Interviewer: The target is a phage tail assembly protein, or one domain of it. The site is a helical surface of aromatic and charged residues, bordered by loops.

Target sequence: MKKELMIKSGVTTMKTIDGESFNLTLNFRYLYELRNKNKEQYDKYFAVLENGIQELFDSTTILYTAYSCACLMEEKEIIPYEEFLEKLQPDSGLISKTAMELIRPKKK

Starting minibinder: SERILRRLVRRFEELLEEVETADPAEAERIFDELFLVIVELDENGDEDDDEEIQEFYFIYVRTVRRIRRRFQ

Co-folded model of the target and the binder:
């Protein structure tokens, strides 16, 4: 429901190629939980934050991290990274834009 | 509330000071505490605070990297 909550929003949606969708969030509670449950994935995300987005796979790292956090929030199973990539729309501009918007503070 | 947020900011700053002299094991515990303070800041703040809270997270990221490099 409420994070459902969406009061502090940061949950966005991305359509998959098979007509489903991914929820994406970088909410700090679930990012912290991800760090504890999958440190390797969190460390890849941490490296992208440190170095900035340099290539497309930096963007997909951000998207997968946000997808994983949303899964934790919803208590859903996290699909493997390769399966996640296979479901993404093959639109590098959309991928990069969505990743950038996720890591920037929202404007009021 | 603003009083809760100010207390959390003070604790964040205190942890940043403590980590400067921590050994590796203590530093990792302090990193965990710093992250939890950010989580609490985010949960107690509102949308007007989002930009500032993100700045705390970037400070945390840079601090973690800087301190870990010290031990290598």
């Amino acid at each position: 429901m409420k994070k459902e909550l969406m009061i502090k929003s940061g949950v966005t949606t991305m359509k998959t190629i098979d007509g489903e969708s991914f929820n994406l969030t970088l909410n700090f509670r679930y990012l912290y939980e991800l760090r504890n449950k999958n440190k390797e994935q969190y460390d890849k995300y941490f490296a992208v934050l440190e170095n900035g987005i340099q290539e497309l796979f930096d963007s997909t790292t951000i998207l997968y991290t946000a997808y994983s956090c949303a899964c934790l929030m919803e208590e859903k199973e996290i699909i493997p990274y390769e399966e996640f990539l296979e479901k993404l729309q093959p639109d590098s501009g959309l991928i990069s834009k969505t990743a950038m918007e996720l890591i920037r503070p929202k404007k009021k | 509330s603003e009083r809760i947020l100010r207390r959390l900011v003070r604790r964040f700053e205190e942890l940043l000071e403590e980590v400067e002299t921590a050994d590796p094991a203590e530093a990792e515990r302090i990193f965990d505490e710093l992250f939890l303070v950010i989580v609490e800041l985010d949960e107690n703040g509102d949308e007007d605070d989002d930009e500032e809270i993100q700045e705390f997270y970037f400070i945390y990221v840079r601090t973690v990297r800087r301190i870990r490099r010290r031990f290598q």

Designer: All structures and outcomes here are computed, not measured. Each round builds on the reference, the best design so far, and is judged against it.

Interviewer: Do p.Phe35Arg, p.Glu51Gln and p.Arg65Trp together strengthen, weaken or preserve binding?

Designer: They weaken it greatly, by this estimate. Binder Phe35, in helix 2, originally nestles against target Leu31, Tyr32, Arg35 and Tyr42. In helix 3, Glu51 meets target Pro105 and Arg65 pairs with target Glu50. The variant has no reliable placement, perhaps partly because arginine suits that largely hydrophobic patch poorly.

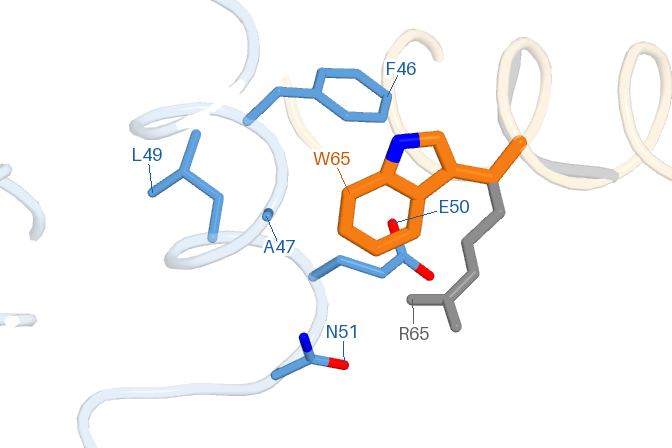
p.Arg65Trp overlaid on the earlier pose, with the old side chain gray, the new orange, and target residues including Phe46 and Glu50 blue. In every panel, a dashed line is a polar contact in that particular model; a bond that most other predictions lack is treated as absent in the text.

Interviewer: With p.Asp50Ala and p.Phe58Lys, does the binder hold on differently?

Designer: Yes, it is predicted to hold better, and this becomes the reference. Neither helix 3 position has a steady partner beforehand, and Ala50 only grazes target Lys106, so contacts don't explain the gain.

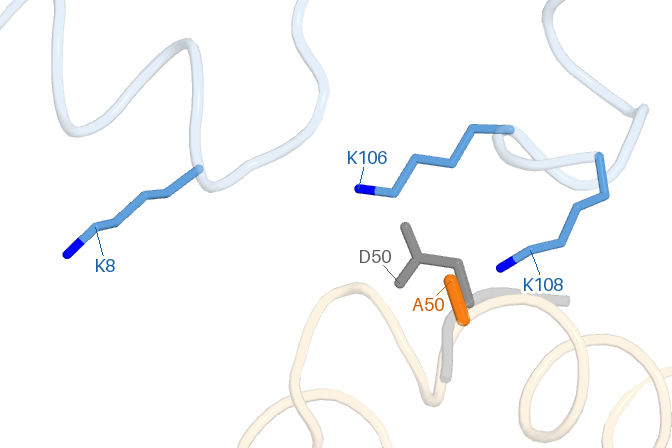
p.Asp50Ala with target Lys8, Lys106 and Lys108.

Interviewer: How do p.Asp32Thr, p.Leu36Tyr and p.Glu43Asn affect recognition?

Designer: Predicted recognition suffers badly. Binder positions 32 and 36 still lean on target Tyr32, but Thr32 loses the hydrogen bond to it and trades a salt bridge with target Arg35 for a hydrogen bond. Asn43 abandons target Arg29. These arginines probably favor acidic partners.

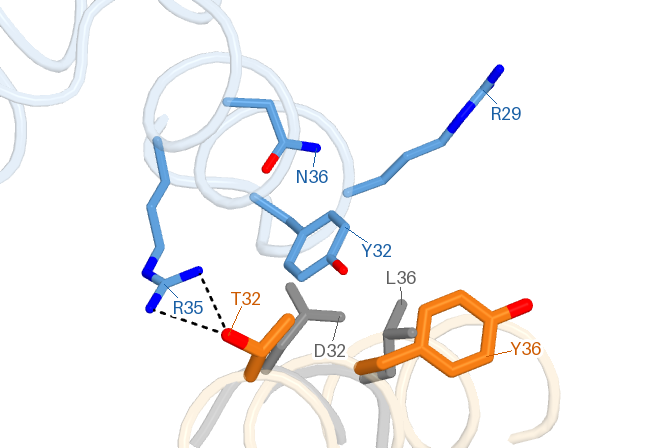
p.Asp32Thr and p.Leu36Tyr with target Arg29, Tyr32 and Arg35.

Interviewer: True or false: p.Val39Trp, p.Asp42Phe and p.Glu43Thr cost binding.

Designer: True, the predicted loss is large. Both new rings keep their predecessors' contact with target Phe28, but positions 39 and 43 lose target Arg29. The binder shifts, perhaps to fit the bulk, and its Asp32 leaves target Tyr32.

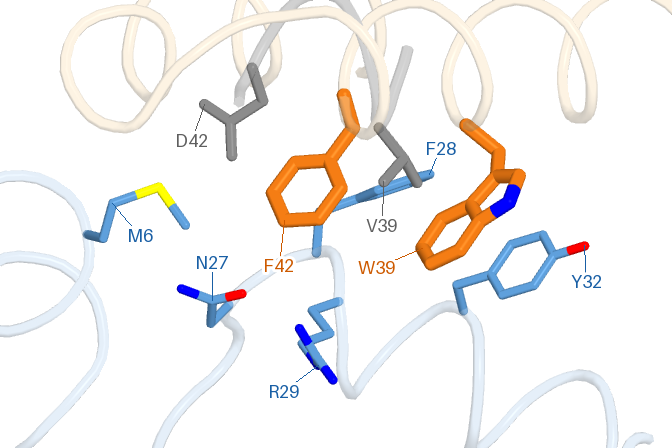
p.Val39Trp and p.Asp42Phe with target Phe28, Arg29 and Tyr32.

Interviewer: Say whether p.Leu36Met with p.Arg65Lys raises binding.

Designer: It doesn't; predicted binding is about flat, and the reference stays. Methionine covers target Tyr32 as leucine does, and lysine keeps the positive charge that pairs with target Glu50.

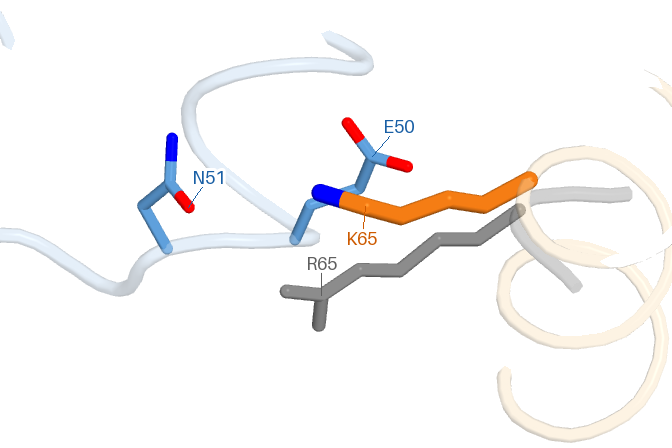
p.Arg65Lys with target Glu50 and Asn51.

Interviewer: Is the effect of p.Val39Tyr and p.Ile53Phe on affinity positive, negative or null?

Designer: Strongly negative, as modelled. Binder position 39 loses target Arg29, position 53 loses target Phe28, and the binder moves. The rings may be too large for spaces that suit valine and isoleucine.

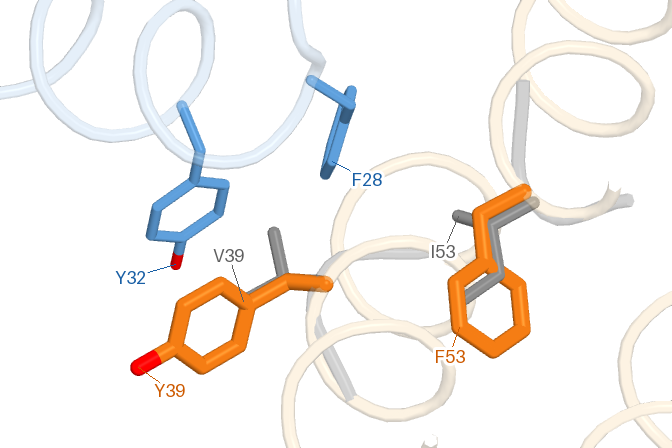
p.Val39Tyr and p.Ile53Phe with target Phe28 and Tyr32, the old binder overlaid on the new pose.

Interviewer: What is your estimate for p.Asp32Glu, p.Val39Leu and p.Tyr57Glu?

Designer: Much weaker predicted binding, with no dependable pose. In the reference, binder Tyr57 lies against target Phe28 and Leu49 and hydrogen-bonds to target Tyr42. Glutamate there plausibly buries a charge, though the other changes, both beside target Tyr32, may contribute.

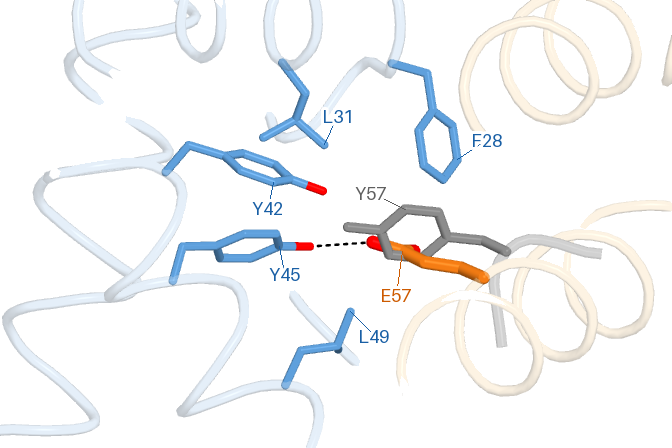
p.Tyr57Glu with target Phe28, Tyr42 and Leu49.

Interviewer: Does swapping in p.Val39Leu and p.Glu43Tyr alter the hold?

Designer: Yes, the predicted hold drops sharply, leaving the new contacts uncertain. Leucine may crowd valine's place among target Phe28, Arg29 and Tyr32, and tyrosine cannot replace the salt bridge to that arginine.

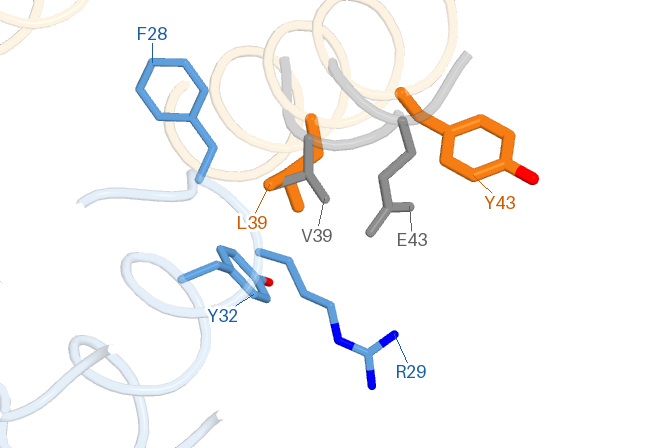
p.Val39Leu and p.Glu43Tyr with target Phe28, Arg29 and Tyr32.

Interviewer: What happens to recognition with p.Ile38Leu and p.Tyr60Arg?

Designer: It is expected to suffer greatly, and no clear pose emerges. In the reference, binder Ile38 rests on target Phe28, while Tyr60 skims target Arg35, Tyr42 and Phe46. Altered branching or charge repulsion could be responsible.

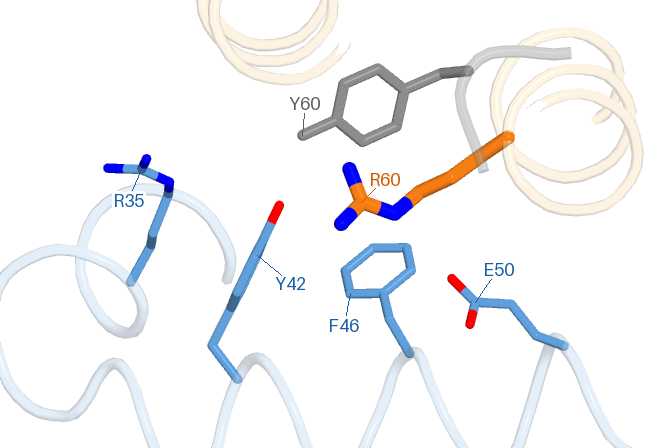
p.Tyr60Arg with target Arg35, Tyr42 and Phe46.

Interviewer: True or false: p.Glu28Asp, p.Tyr60Trp and p.Val61Ala sacrifice some binding.

Designer: True, computed binding falls. Binder position 28 loses its faint contact with target Arg35, Trp60 presses closer to that arginine, and Ala61 still meets target Phe46. Binder Asp32 loses its salt bridge and Tyr57 leaves target Leu49, which may explain the decline.

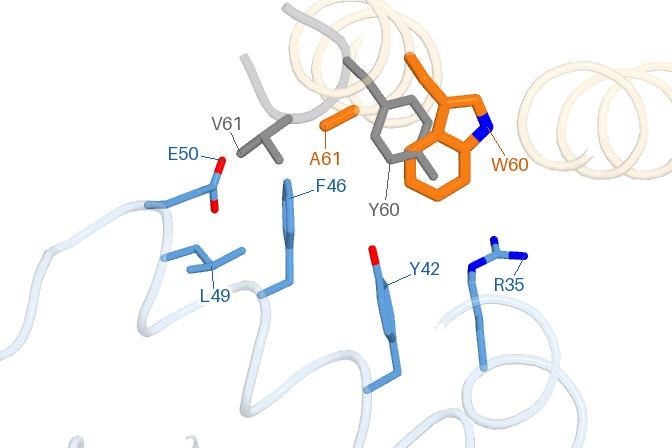
p.Tyr60Trp and p.Val61Ala with target Arg35, Phe46 and Leu49.

Interviewer: Do p.Leu36Arg, p.Glu43Asp and p.Lys58Trp raise binding?

Designer: They do in the prediction, and all enter the reference. Binder Arg36 keeps the contact with target Tyr32, and Asp43 keeps the salt bridge to target Arg29. Unlike the unengaged lysine, Trp58 reaches target Leu49. That hydrophobic contact may help, though its effect isn't isolated.

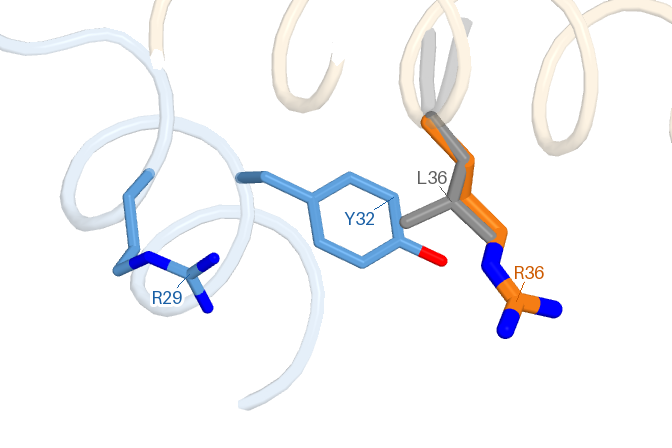
p.Leu36Arg with target Arg29 and Tyr32.

Interviewer: Are p.Asp32Lys and p.Glu47Ile positive, negative or null for affinity?

Designer: Very negative, by prediction. Binder Lys32 loses the hydrogen bond to target Tyr32 and likely repels target Arg35, which aspartate attracts. Position 47 gives up only a glancing contact with target Lys108.

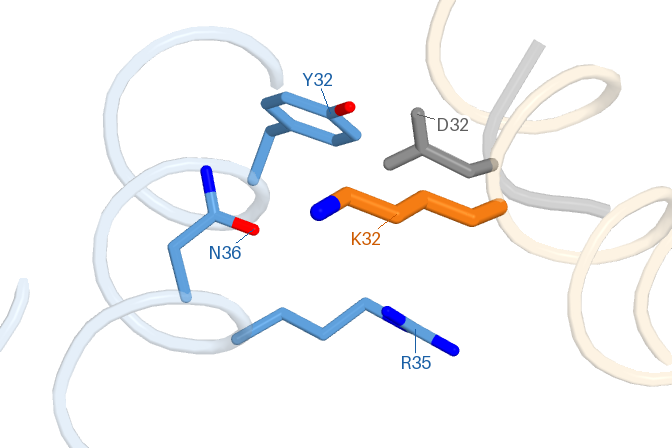
p.Asp32Lys with target Tyr32 and Arg35.

Interviewer: Would p.Phe35Val and p.Arg65Leu strengthen, weaken or preserve binding?

Designer: Weaken it severely, by this estimate. Binder Leu65 stays against target Glu50 and adds Phe46, but Val35 reaches only target Phe28 and Tyr32. The binder shifts, and its Asp32 and Arg36 leave that tyrosine. Valine seems too small to replace the ring.

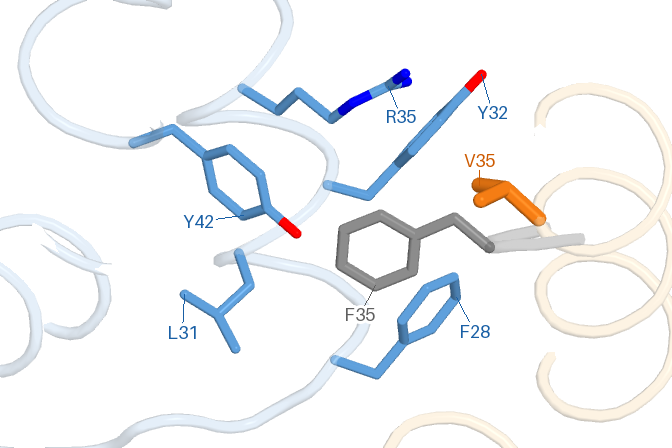
p.Phe35Val with target Phe28, Leu31, Tyr32, Arg35 and Tyr42.

Interviewer: Is the hold any different with p.Phe31Thr, p.Phe35Val and p.Asp48Tyr?

Designer: Yes, the modelled hold is far poorer. Binder position 31 remains unengaged and Tyr48 newly brushes target Met6. Val35 keeps none of phenylalanine's contacts, and its neighbors again release target Tyr32, suggesting that Phe35 anchors this stretch.

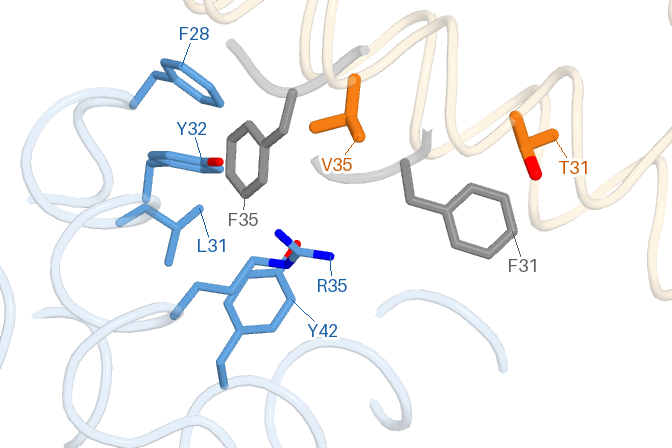
p.Phe35Val and p.Phe31Thr with target Leu31, Tyr32 and Tyr42.

Interviewer: Help me understand recognition with p.Ile38Tyr and p.Arg65Tyr.

Designer: Predicted recognition deteriorates sharply, without a trustworthy pose. Tyrosine may overfill isoleucine's space against target Phe28, while binder position 65 loses its positive charge beside target Glu50.

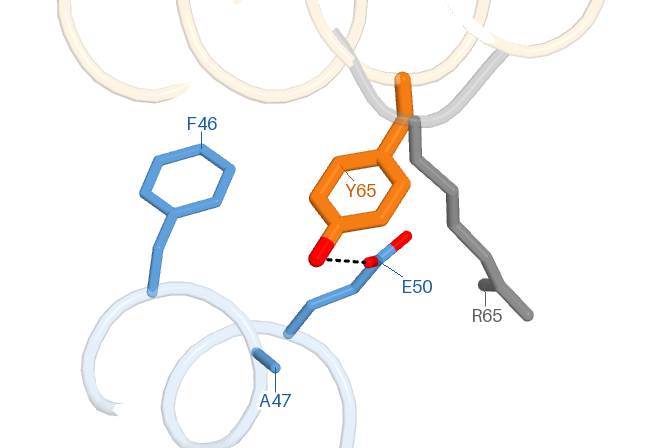
p.Arg65Tyr with target Phe46, Ala47 and Glu50.

Interviewer: True or false: p.Glu51Pro and p.Tyr60His cost binding.

Designer: True, heavily so in the prediction, and the placement is uncertain. The light original contacts, binder Glu51 with target Pro105 and Lys106 and Tyr60 around target Tyr42, explain little. Proline may disturb helix 3.

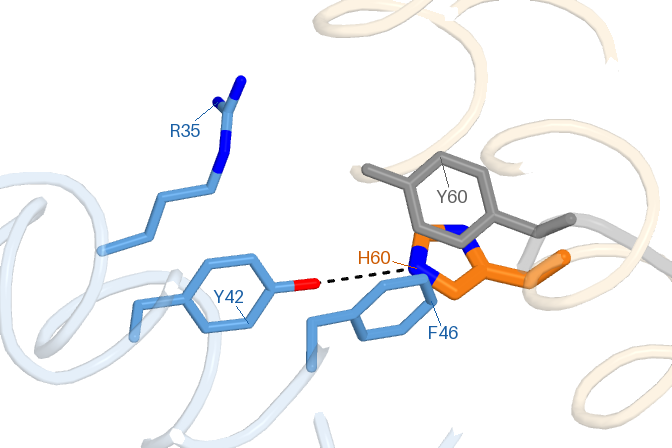
p.Tyr60His with target Arg35, Tyr42 and Phe46.

Interviewer: Say whether p.Asp42Asn with p.Glu51Ala raises binding.

Designer: It does, as computed, and both are carried forward. Binder Asn42 retains target Phe28 and adds a hydrogen bond to target Asn27. Ala51 settles against target Lys106, and binder Gln54 gains hydrogen bonds to the backbone of target Arg104 and Lys106. These additions apparently outweigh binder Val39 losing target Phe28.

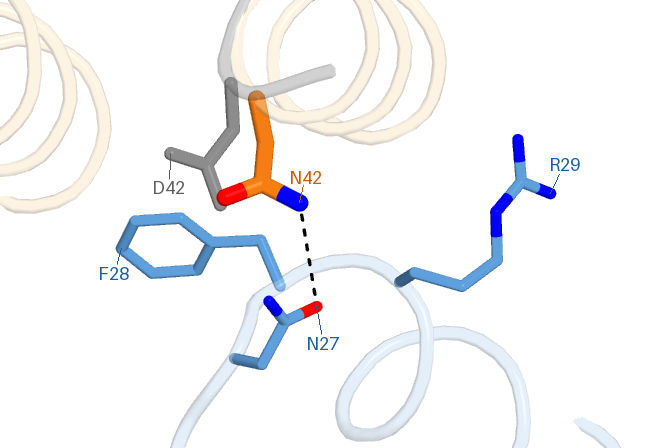
p.Asp42Asn with target Asn27, Phe28 and Arg29.

Interviewer: Positive, negative or null for affinity: p.Val61Pro with p.Arg68Tyr?

Designer: Strongly negative, as predicted, with no credible pose. Tyrosine removes a like charge near target Lys39, but proline probably distorts helix 3 where binder Val61 meets target Phe46 and Leu49.

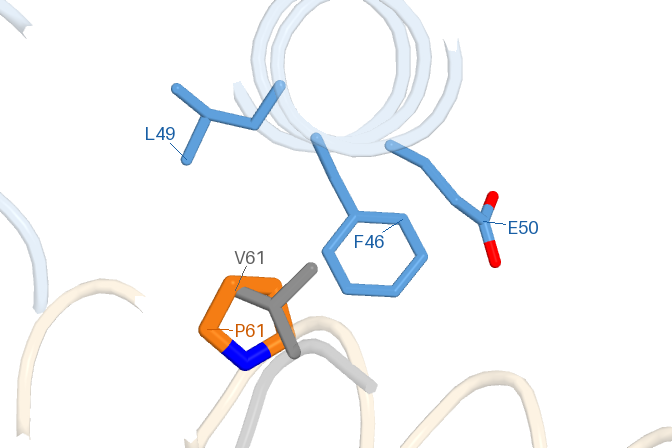
p.Val61Pro with target Phe46, Leu49 and Glu50.

Interviewer: Which design comes out best?

Designer: The one carrying p.Leu36Arg, p.Asp42Asn, p.Glu43Asp, p.Asp50Ala, p.Glu51Ala and p.Phe58Trp. It is predicted to bind far better than the start, with a confidently modelled interface.

Its sequence: SERILRRLVRRFEELLEEVETADPAEAERIFDELFRVIVELNDNGDEDDAAEIQEFYWIYVRTVRRIRRRFQ

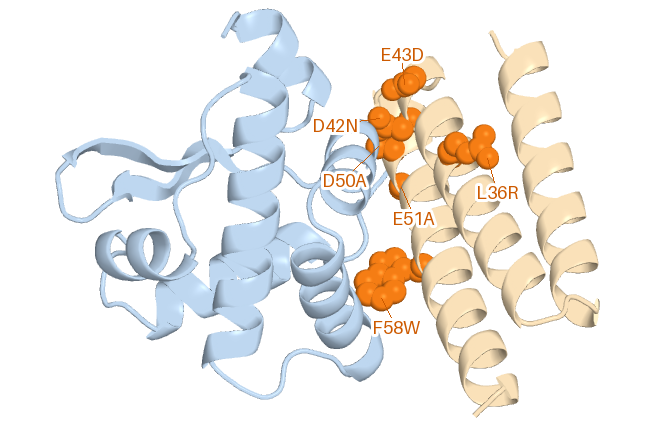
The final complex, with the target pale blue, the binder pale orange and changed side chains as orange spheres.

Interviewer: What does this target want from a binder?

Designer: The changes come in groups, so individual preferences are inferences. On binder helix 2, the predictions favor Phe35 in the patch around target Tyr32 and Tyr42, compact Ile38 and Val39, and acids at 32 and 43 facing target Arg35 and Arg29. An amide at 42 suits target Asn27, while 36 accepts leucine, methionine or arginine.

On helix 3, they favor Ile53, Tyr57, Trp58 and Val61 covering the target's hydrophobic Phe28, Phe46 and Leu49. Alanines at 50 and 51 and the hydrogen-bonding Gln54 suit the target's terminal loop, and arginine or lysine at 65 suits target Glu50.

They disfavor shrinking Phe35, adding bulk at 38, 39 or 53, removing the acids that face the arginines, replacing Tyr57 or Tyr60, and putting proline in helix 3.